Shaping a minibinder against a Bacillota oxidoreductase

The surface covered by this binder was a largely hydrophobic patch on an NAD(P)-dependent oxidoreductase from Bacillota, formed by a helix, neighbouring strands and loops, and edged with charged side chains. The binder was a miniprotein of 90 residues.

Target sequence: MMKIGFIGVGVMGKGMVKNLCKANYDVSIYTRTKDKVLDILDQVTWCDSIKECVKDKDIIMTMVGFPKDVEEVYFESDGIIENVNPNSILIDFTTSTPCLSQKIYKICKDKQIFSLDAPVSGEILVH

Starting binder: MIDLKELRKNFKEIKKLFKKDEKKLEKEALAIVMMLENPDSDDEVDLFGTLLKILREDDDEKFEEALKDENFQKFFAKHAKKLIKFLEKQ

In silico complex, binder last:
């Protein structure tokens, strides 16, 4: 069973998490406000930290509010980059700046981690 | 009218791309992105899940069994070429 860690479960992220569960993926979640996800807690594994959420996962997904939040969840010492397992795949759905996306890509490439920038829009863009 | 020969041809191409460069997990991640960002995905999430399982397990017999379902035929006809294009860019 493929294991997914999902970080940032707001309005858009919750919809994505529900679809992942419907497709029979094993989903763990971390988000700042647990009260906003009480209705899906029976479908997911709740994590109290990013470290717990990314541990032993195949794919890590992020859907946070702003580029500052992306930088925090990825690069702070308790964030994704320092805690993710080797050979994990990182997918950021947040609408971020090209500069920040390039920074994430380069750091992931240097660590042999596959990363994907997939901002939510009316079209899917993969470069 | 749905052409089953075309669907099988597209499935063979998807399998080829899915195995290219031995990056199977990365290819599945791209297919999941397509599932999550497809405007019609609410109605088709189970069918996407079936396709992703077939590709992950490399199970041609399960693909042929899925083709017996007219809903899967319509789903695959709708999405197969977009998935090919998506996988080719990697």
């Amino acid at each position: 069973m493929m294991k997914i860690g999902f970080i940032g479960v707001g309005v858009m992220g919750k919809g994505m998490v529900k679809n992942l569960c419907k497709a029979n993926y094993d989903v763990s979640i971390y988000t700042r406000t647990k009260d906003k996800v009480l209705d899906i807690l029976d479908q997911v594994t709740w994590c109290d930290s990013i470290k717990e959420c990314v541990k032993d996962k195949d794919i890590i997904m992020t859907m946070v509010g702003f580029p500052k939040d992306v930088e925090e969840v990825y690069f702070e010492s308790d964030g994704i980059i320092e805690n993710v397992n080797p050979n994990s795949i990182l997918i950021d759905f947040t609408t971020s700046t090209p500069c920040l996306s390039q920074k994430i890509y380069k750091i992931c490439k240097d660590k042999q981690i596959f990363s994907l920038d997939a901002p939510v829009s009316g079209e899917i863009l993969v470069h | 009218m749905i052409d089953l020969k075309e669907l099988r041809k597209n499935f063979k191409e998807i399998k080829k791309l899915f195995k290219k460069d031995e990056k199977k997990l990365e290819k599945e991640a791209l297919a999941i992105v397509m599932m999550l960002e497809n405007p019609d995905s609410d109605d088709e999430v189970d069918l996407f899940g079936t396709l992703l399982k077939i590709l992950r397990e490399d199970d041609d017999e399960k693909f042929e069994e899925a083709l017996k379902d007219e809903n899967f035929q319509k789903f695959f006809a709708k999405h197969a070429k977009k998935l090919i294009k998506f996988l080719e860019k990697q």

All structures and binding outcomes here were predicted by computation, and none was measured in an experiment.

At the start, the binder's second helix lay across the patch. Toward one end, its L25, E26 and A29 gathered around target I89, while its E28 hydrogen-bonded to target Y25. Farther along, binder V33 and L36 met target F93 and its hydrophobic neighbours. The binder's third helix ran beside target N19, K22 and Y25. A script chose the swaps, all in the binder, and each variant was built on and compared with the best design up to that point, the current lead.

Variant 1. With L25K, E26I and F48Y, predicted affinity fell. In the second helix, lysine 25 gave up leucine's contact with target I59 but formed a salt bridge to target D58 and a hydrogen bond to the backbone of target N87. Isoleucine 26 kept glutamate's partners, target I89 and F114, and position 48 in the third helix stayed clear of the target. These contacts offered no obvious reason for the decline, and the starting design remained the current lead.

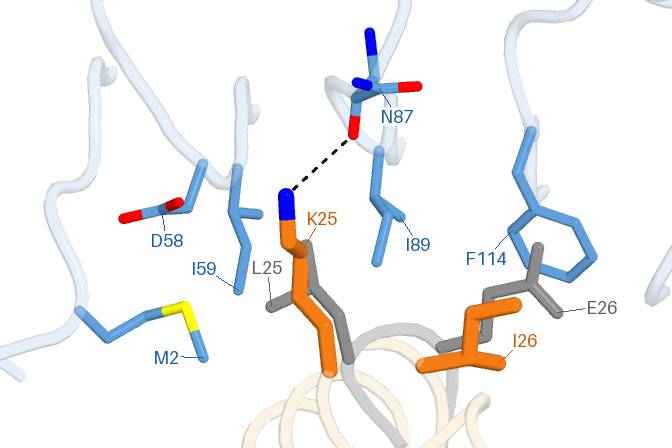
L25K and E26I near target D58, N87, I89 and F114, with old side chains in gray, new ones in orange and target residues in blue. Each close-up shows one of several predicted models, with close polar atoms joined by dashes; only those that persist from model to model count as bonds in the text.

Variant 2. The combination of E26I, M34Y and K62L was predicted to boost binding. Isoleucine again rested against target I89 and F114, plausibly a better match for those nonpolar residues than a charged glutamate. Positions 34 and 62, in the second and fourth helices, had no lasting contact with the target before or after. Elsewhere, binder D42 reached target K22, and binder D46 formed a salt bridge with it. No single swap could be credited, and all three passed into the current lead.

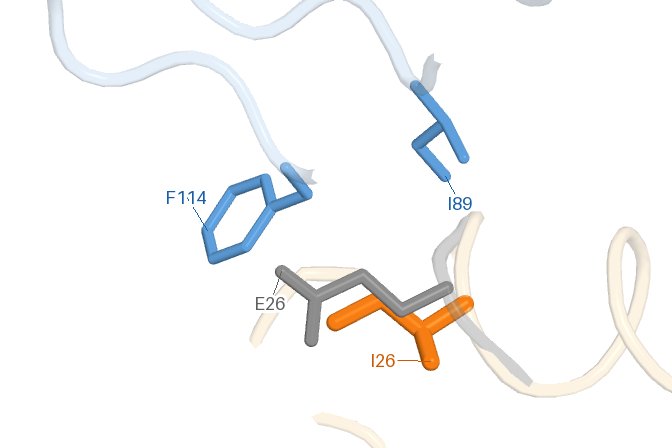
E26I beside target I89 and F114.

Variant 3. E28R made the design far less likely to bind, by the model. The glutamate, in the second helix, had lain against target M2 and hydrogen-bonded to target Y25. With arginine, no reliable binding arrangement emerged. A carboxylate readily accepts a hydrogen bond from a tyrosine hydroxyl, whereas arginine is a longer, positively charged donor, so it probably could not fill that role. The swap was dropped.

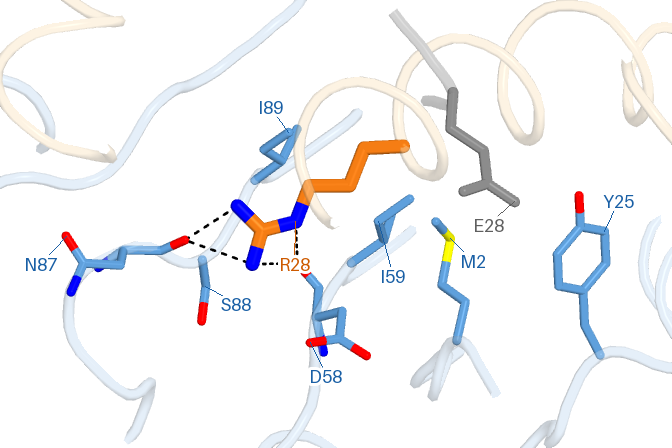
E28R with target M2, Y25, D58 and I59 nearby.

Variant 4. Predicted affinity fell sharply with E37A and V45A, and the model could not place the binder with confidence. Binder E37 had only grazed target F93, the A118 to V120 loop and I124, while V45 in the third helix had leaned on target N19 and K22. Trimming both to alanine may have removed support on two sides of the site, though their shares of the loss were unknown. Neither was kept.

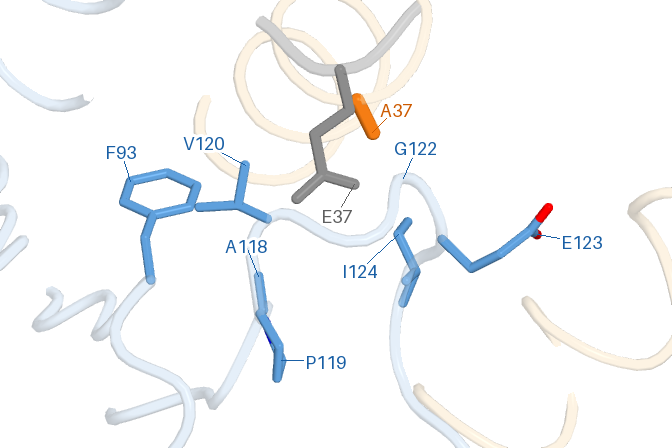
E37A near target F93, A118, P119, V120 and I124.

Variant 5. The variant carrying K23F, L52V and F86I was expected to be a much weaker binder. Loop position 23 touched target F114 as either lysine or phenylalanine. The smaller replacements at 52 and 86, in the third and fifth helices, only brushed target Y25 and I124, where the originals had made fuller contact. Around target K22, binder D46 lost its hold and D42 traded close packing for a salt bridge. Looser packing may have been the cost, and the current lead stood.

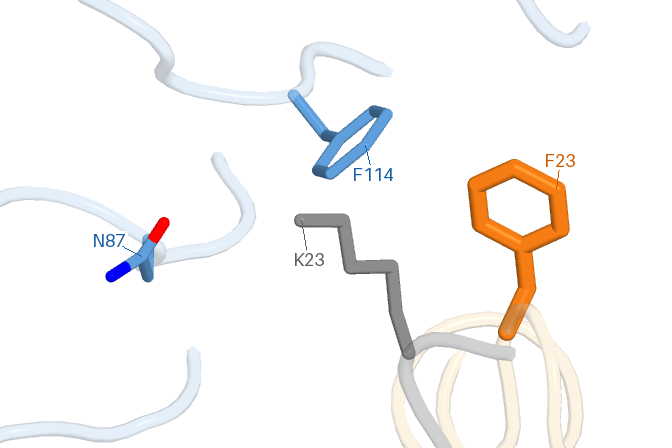
K23F next to target N87 and F114.

Variant 6. With D46K alone, the design was predicted to bind more tightly. This third-helix swap removed a salt bridge to target K22, leaving only a glancing contact, but binder D42 formed a bridge to that lysine instead. Binder L25 also regained contact with target I59, while binder M35 lost target L20. One reading is that target K22 was served well enough by a single acidic partner, although that does not fully explain the gain. D46K joined the current lead.

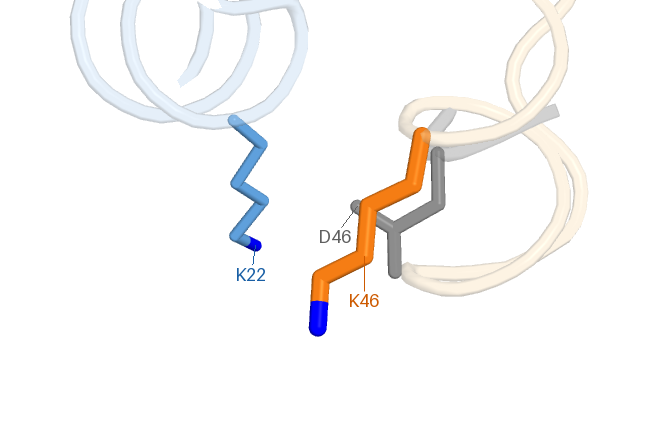
D46K alongside target K22.

Variant 7. G49R was predicted to diminish binding. The third-helix glycine had only skimmed target A23, whereas arginine lay against target A23 and N24 and hydrogen-bonded to the backbone of target K22. Binder L30 closed on target L116, but binder L25 slipped from target I59. Perhaps the long side chain nudged the binder out of its best fit. The new contacts brought no net benefit, and glycine stayed.

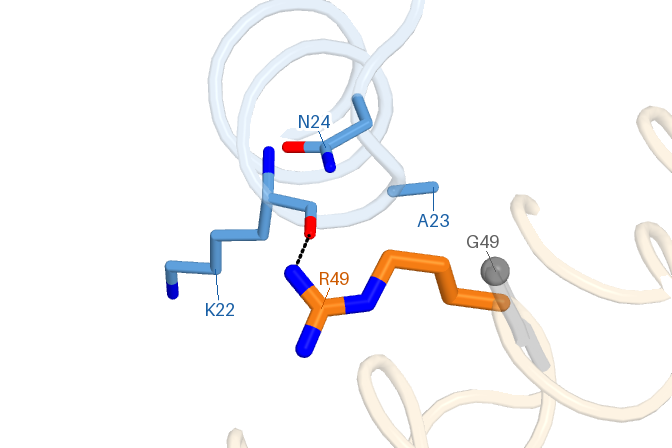
G49R beside target K22, A23 and N24.

Variant 8. After I26S, predicted affinity fell steeply. Isoleucine had covered target I89 and F114, but serine made no sustained contact, the binder shifted on the target, and its L25 lost target I59. Serine is small and polar, and probably lacked the carbon surface that isoleucine, and even the original glutamate, could offer this patch. The current lead kept I26.

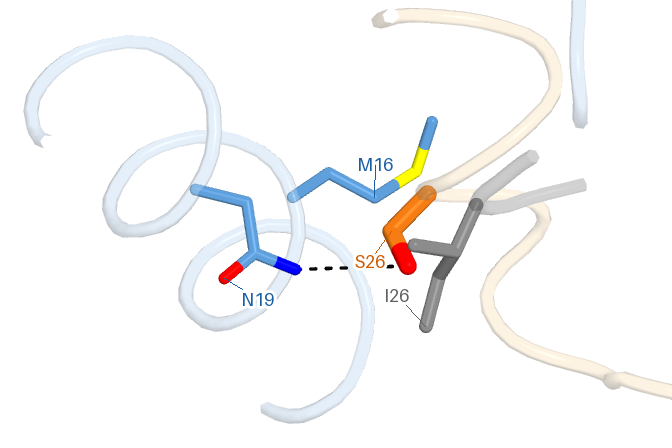
I26S with target M16 and N19, the previous binder superimposed on the variant's pose.

Variant 9. Together, L25V and L36W were predicted to diminish binding greatly. Valine 25 still reached target I59 and I89, but no longer M2 or D58. Farther along the same helix, tryptophan 36 kept target M16 and F93 but lost L20 and M61, the latter now touched by binder I32. Valine may have been too short and tryptophan too bulky to settle in, though the two effects could not be separated. Both were discarded.

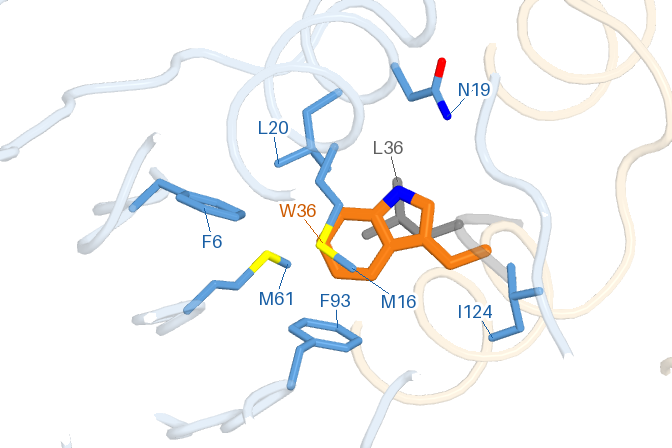
L36W among target M16, L20, M61 and F93.

Variant 10. With L36R, the design was expected to be a far weaker binder, and the model found no trustworthy placement for it. Leucine had nestled among target M16, L20, M61 and F93. That pocket offers no acidic partner, so burying a positive charge there was presumably costly. Taken with the tryptophan variant, this suggested a preference for a medium-sized hydrophobic side chain, and leucine was retained.

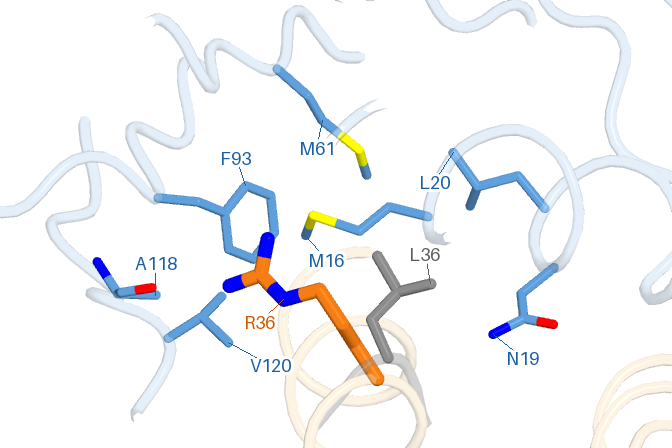
L36R near target M16, L20, M61 and F93, the variant superimposed on the earlier design's pose.

Variant 11. L30M brought a large fall in predicted affinity. The second-helix leucine had touched target L116 only lightly, and methionine had no persistent partner. Binder I32 gained target M61, while binder D42 lost its close packing against target K22. Such modest changes did not account for so large an effect from a conservative swap. The current lead was unchanged.

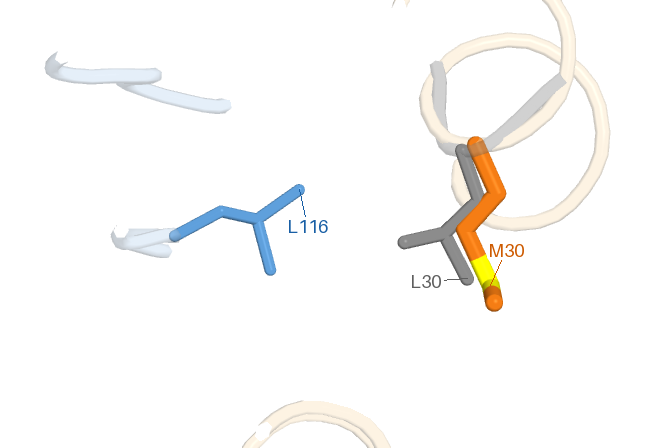
L30M next to target L116.

Variant 12. Predicted affinity rose with L25K and P39A. Lysine 25 let go of target I59, kept M2, D58 and I89, and added a salt bridge to D58. Its carbon chain can cover nonpolar surface while its tip pairs with an acid, which may suit this rim. In the loop, alanine 39 lost proline's faint contact with target N19. L25K had also appeared in the first variant, with different companions and the opposite outcome, so its own contribution stayed uncertain. Both swaps entered the current lead.

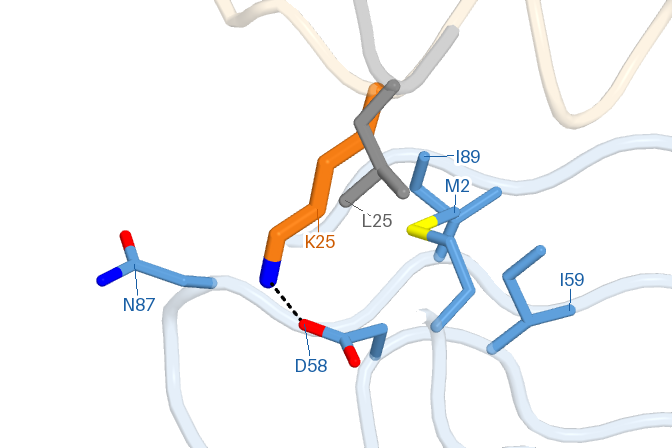
L25K near target M2, D58, I59 and I89.

Variant 13. By the model, M35T with Q90E was much less likely to bind, and no dependable complex was produced. Methionine 35, in the second helix, had rested on target A23, while Q90, the binder's last residue, had no regular contact. Threonine is shorter, more polar and less favorable in helices, making it the likelier cause, but it was not tried alone. Neither swap went forward.

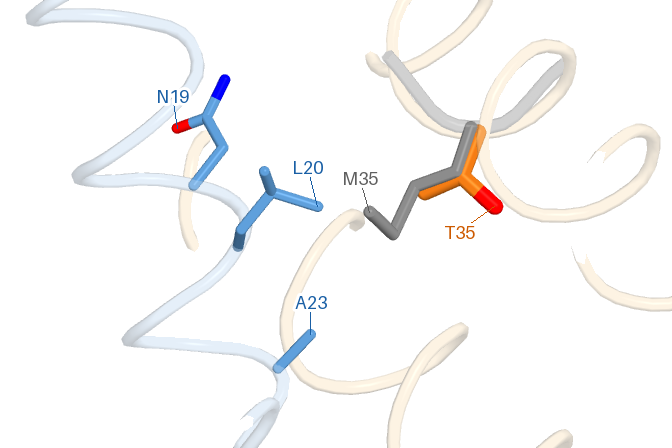
M35T beside target N19, L20 and A23.

Variant 14. The trio E28R, A29G and K46E was predicted to bind far more weakly, with the binder's position left unresolved. Binder E28 had engaged target M2 and Y25, A29 had sat against target I89, and K46 had just reached target K22. Glycine removes a methyl group and tends to loosen helices, but E28R alone had already caused a similar loss, so little could be learned about the other two. All were set aside.

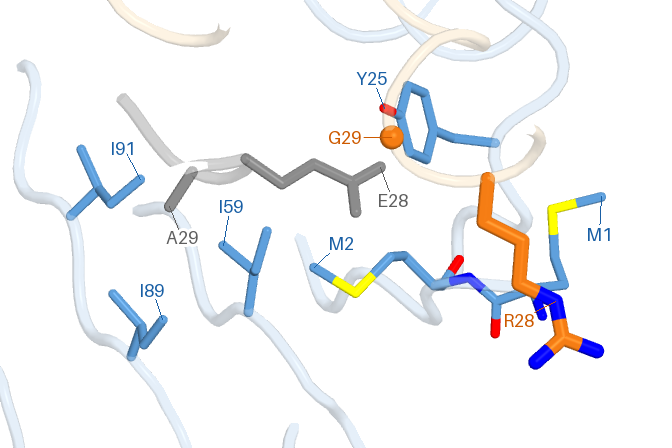
E28R and A29G near target M2, Y25 and I89, the variant superimposed on the earlier design's pose.

Variant 15. I26L left predicted affinity essentially unchanged. Leucine kept the contact with target I89 and reached target L116 in place of F114. The two side chains match in size and are both hydrophobic, so this strand surface apparently accepted either shape. The current lead retained isoleucine.

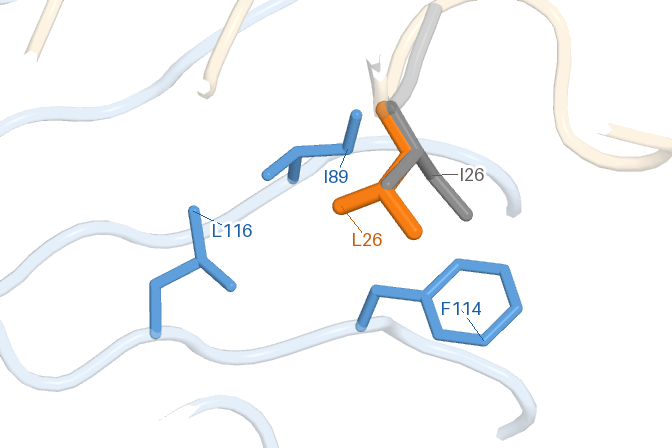
I26L among target I89, F114 and L116.

Variant 16. E28N was predicted to diminish binding severely. Asparagine held neither target M2 nor Y25, and the hydrogen bond disappeared. The binder also moved, with its K25 losing its packing against target M2 and D58. Since both a shorter neutral side chain and a longer positive one had fared badly, glutamate's reach and charge together seemed to matter. E28 stayed.

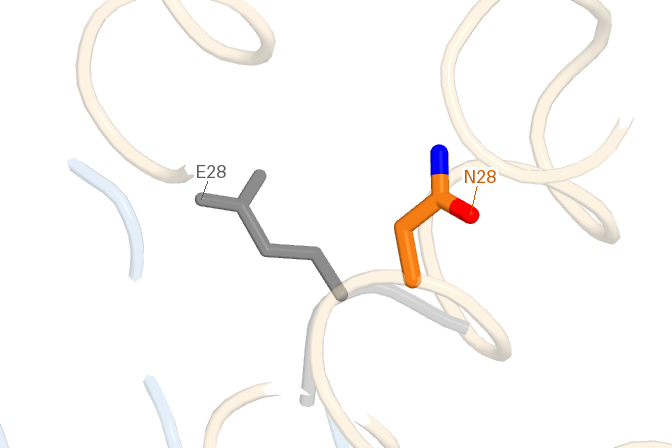
E28N, with the previous binder superimposed on the variant's pose and no target residue near enough to draw.

The best design overall was variant 12, carrying L25K, E26I, M34Y, P39A, D46K and K62L. It was predicted to bind far more tightly than the starting design, and its interface was modelled with confidence.

Final binder: MIDLKELRKNFKEIKKLFKKDEKKKIKEALAIVYMLENADSDDEVKLFGTLLKILREDDDELFEEALKDENFQKFFAKHAKKLIKFLEKQ

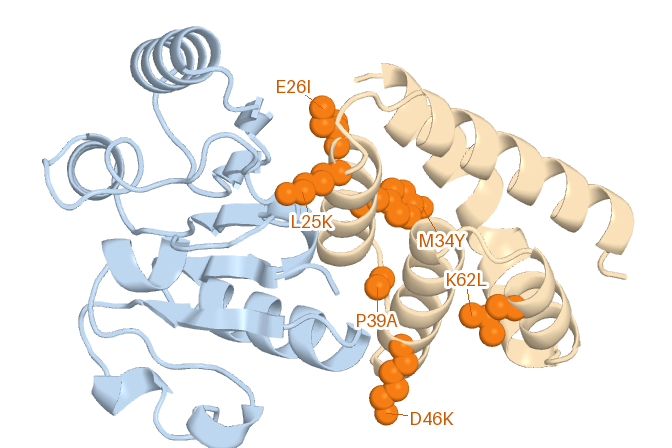
The final complex, with the target in pale blue, the binder in pale orange and the side chains that differ from the start as orange spheres.

For this target, the predictions favored a helix with fitted hydrophobic side chains along the patch and complementary charges at its edges. The clearest preferences were for binder L36 in the pocket of target M16, L20, M61 and F93, isoleucine or leucine at 26 against target I89, and E28 hydrogen-bonded to target Y25. Leucine was also preferred to methionine at 30, for unclear reasons. Binder A29, I32, V33, M35, V45 and L52 completed the nonpolar face, though none was tested alone. At the edges, the best design paired its K25 with target D58 and its D42 with target K22, and lysine was favored over aspartate at 46.

The predictions argued against a charge at 36, a small polar residue at 26, arginine or asparagine at 28, and arginine at 49. Less certainly, they discouraged tryptophan at 36 and shrinking the surrounding contact residues. An extra hydrogen bond or salt bridge did not by itself signal tighter predicted binding.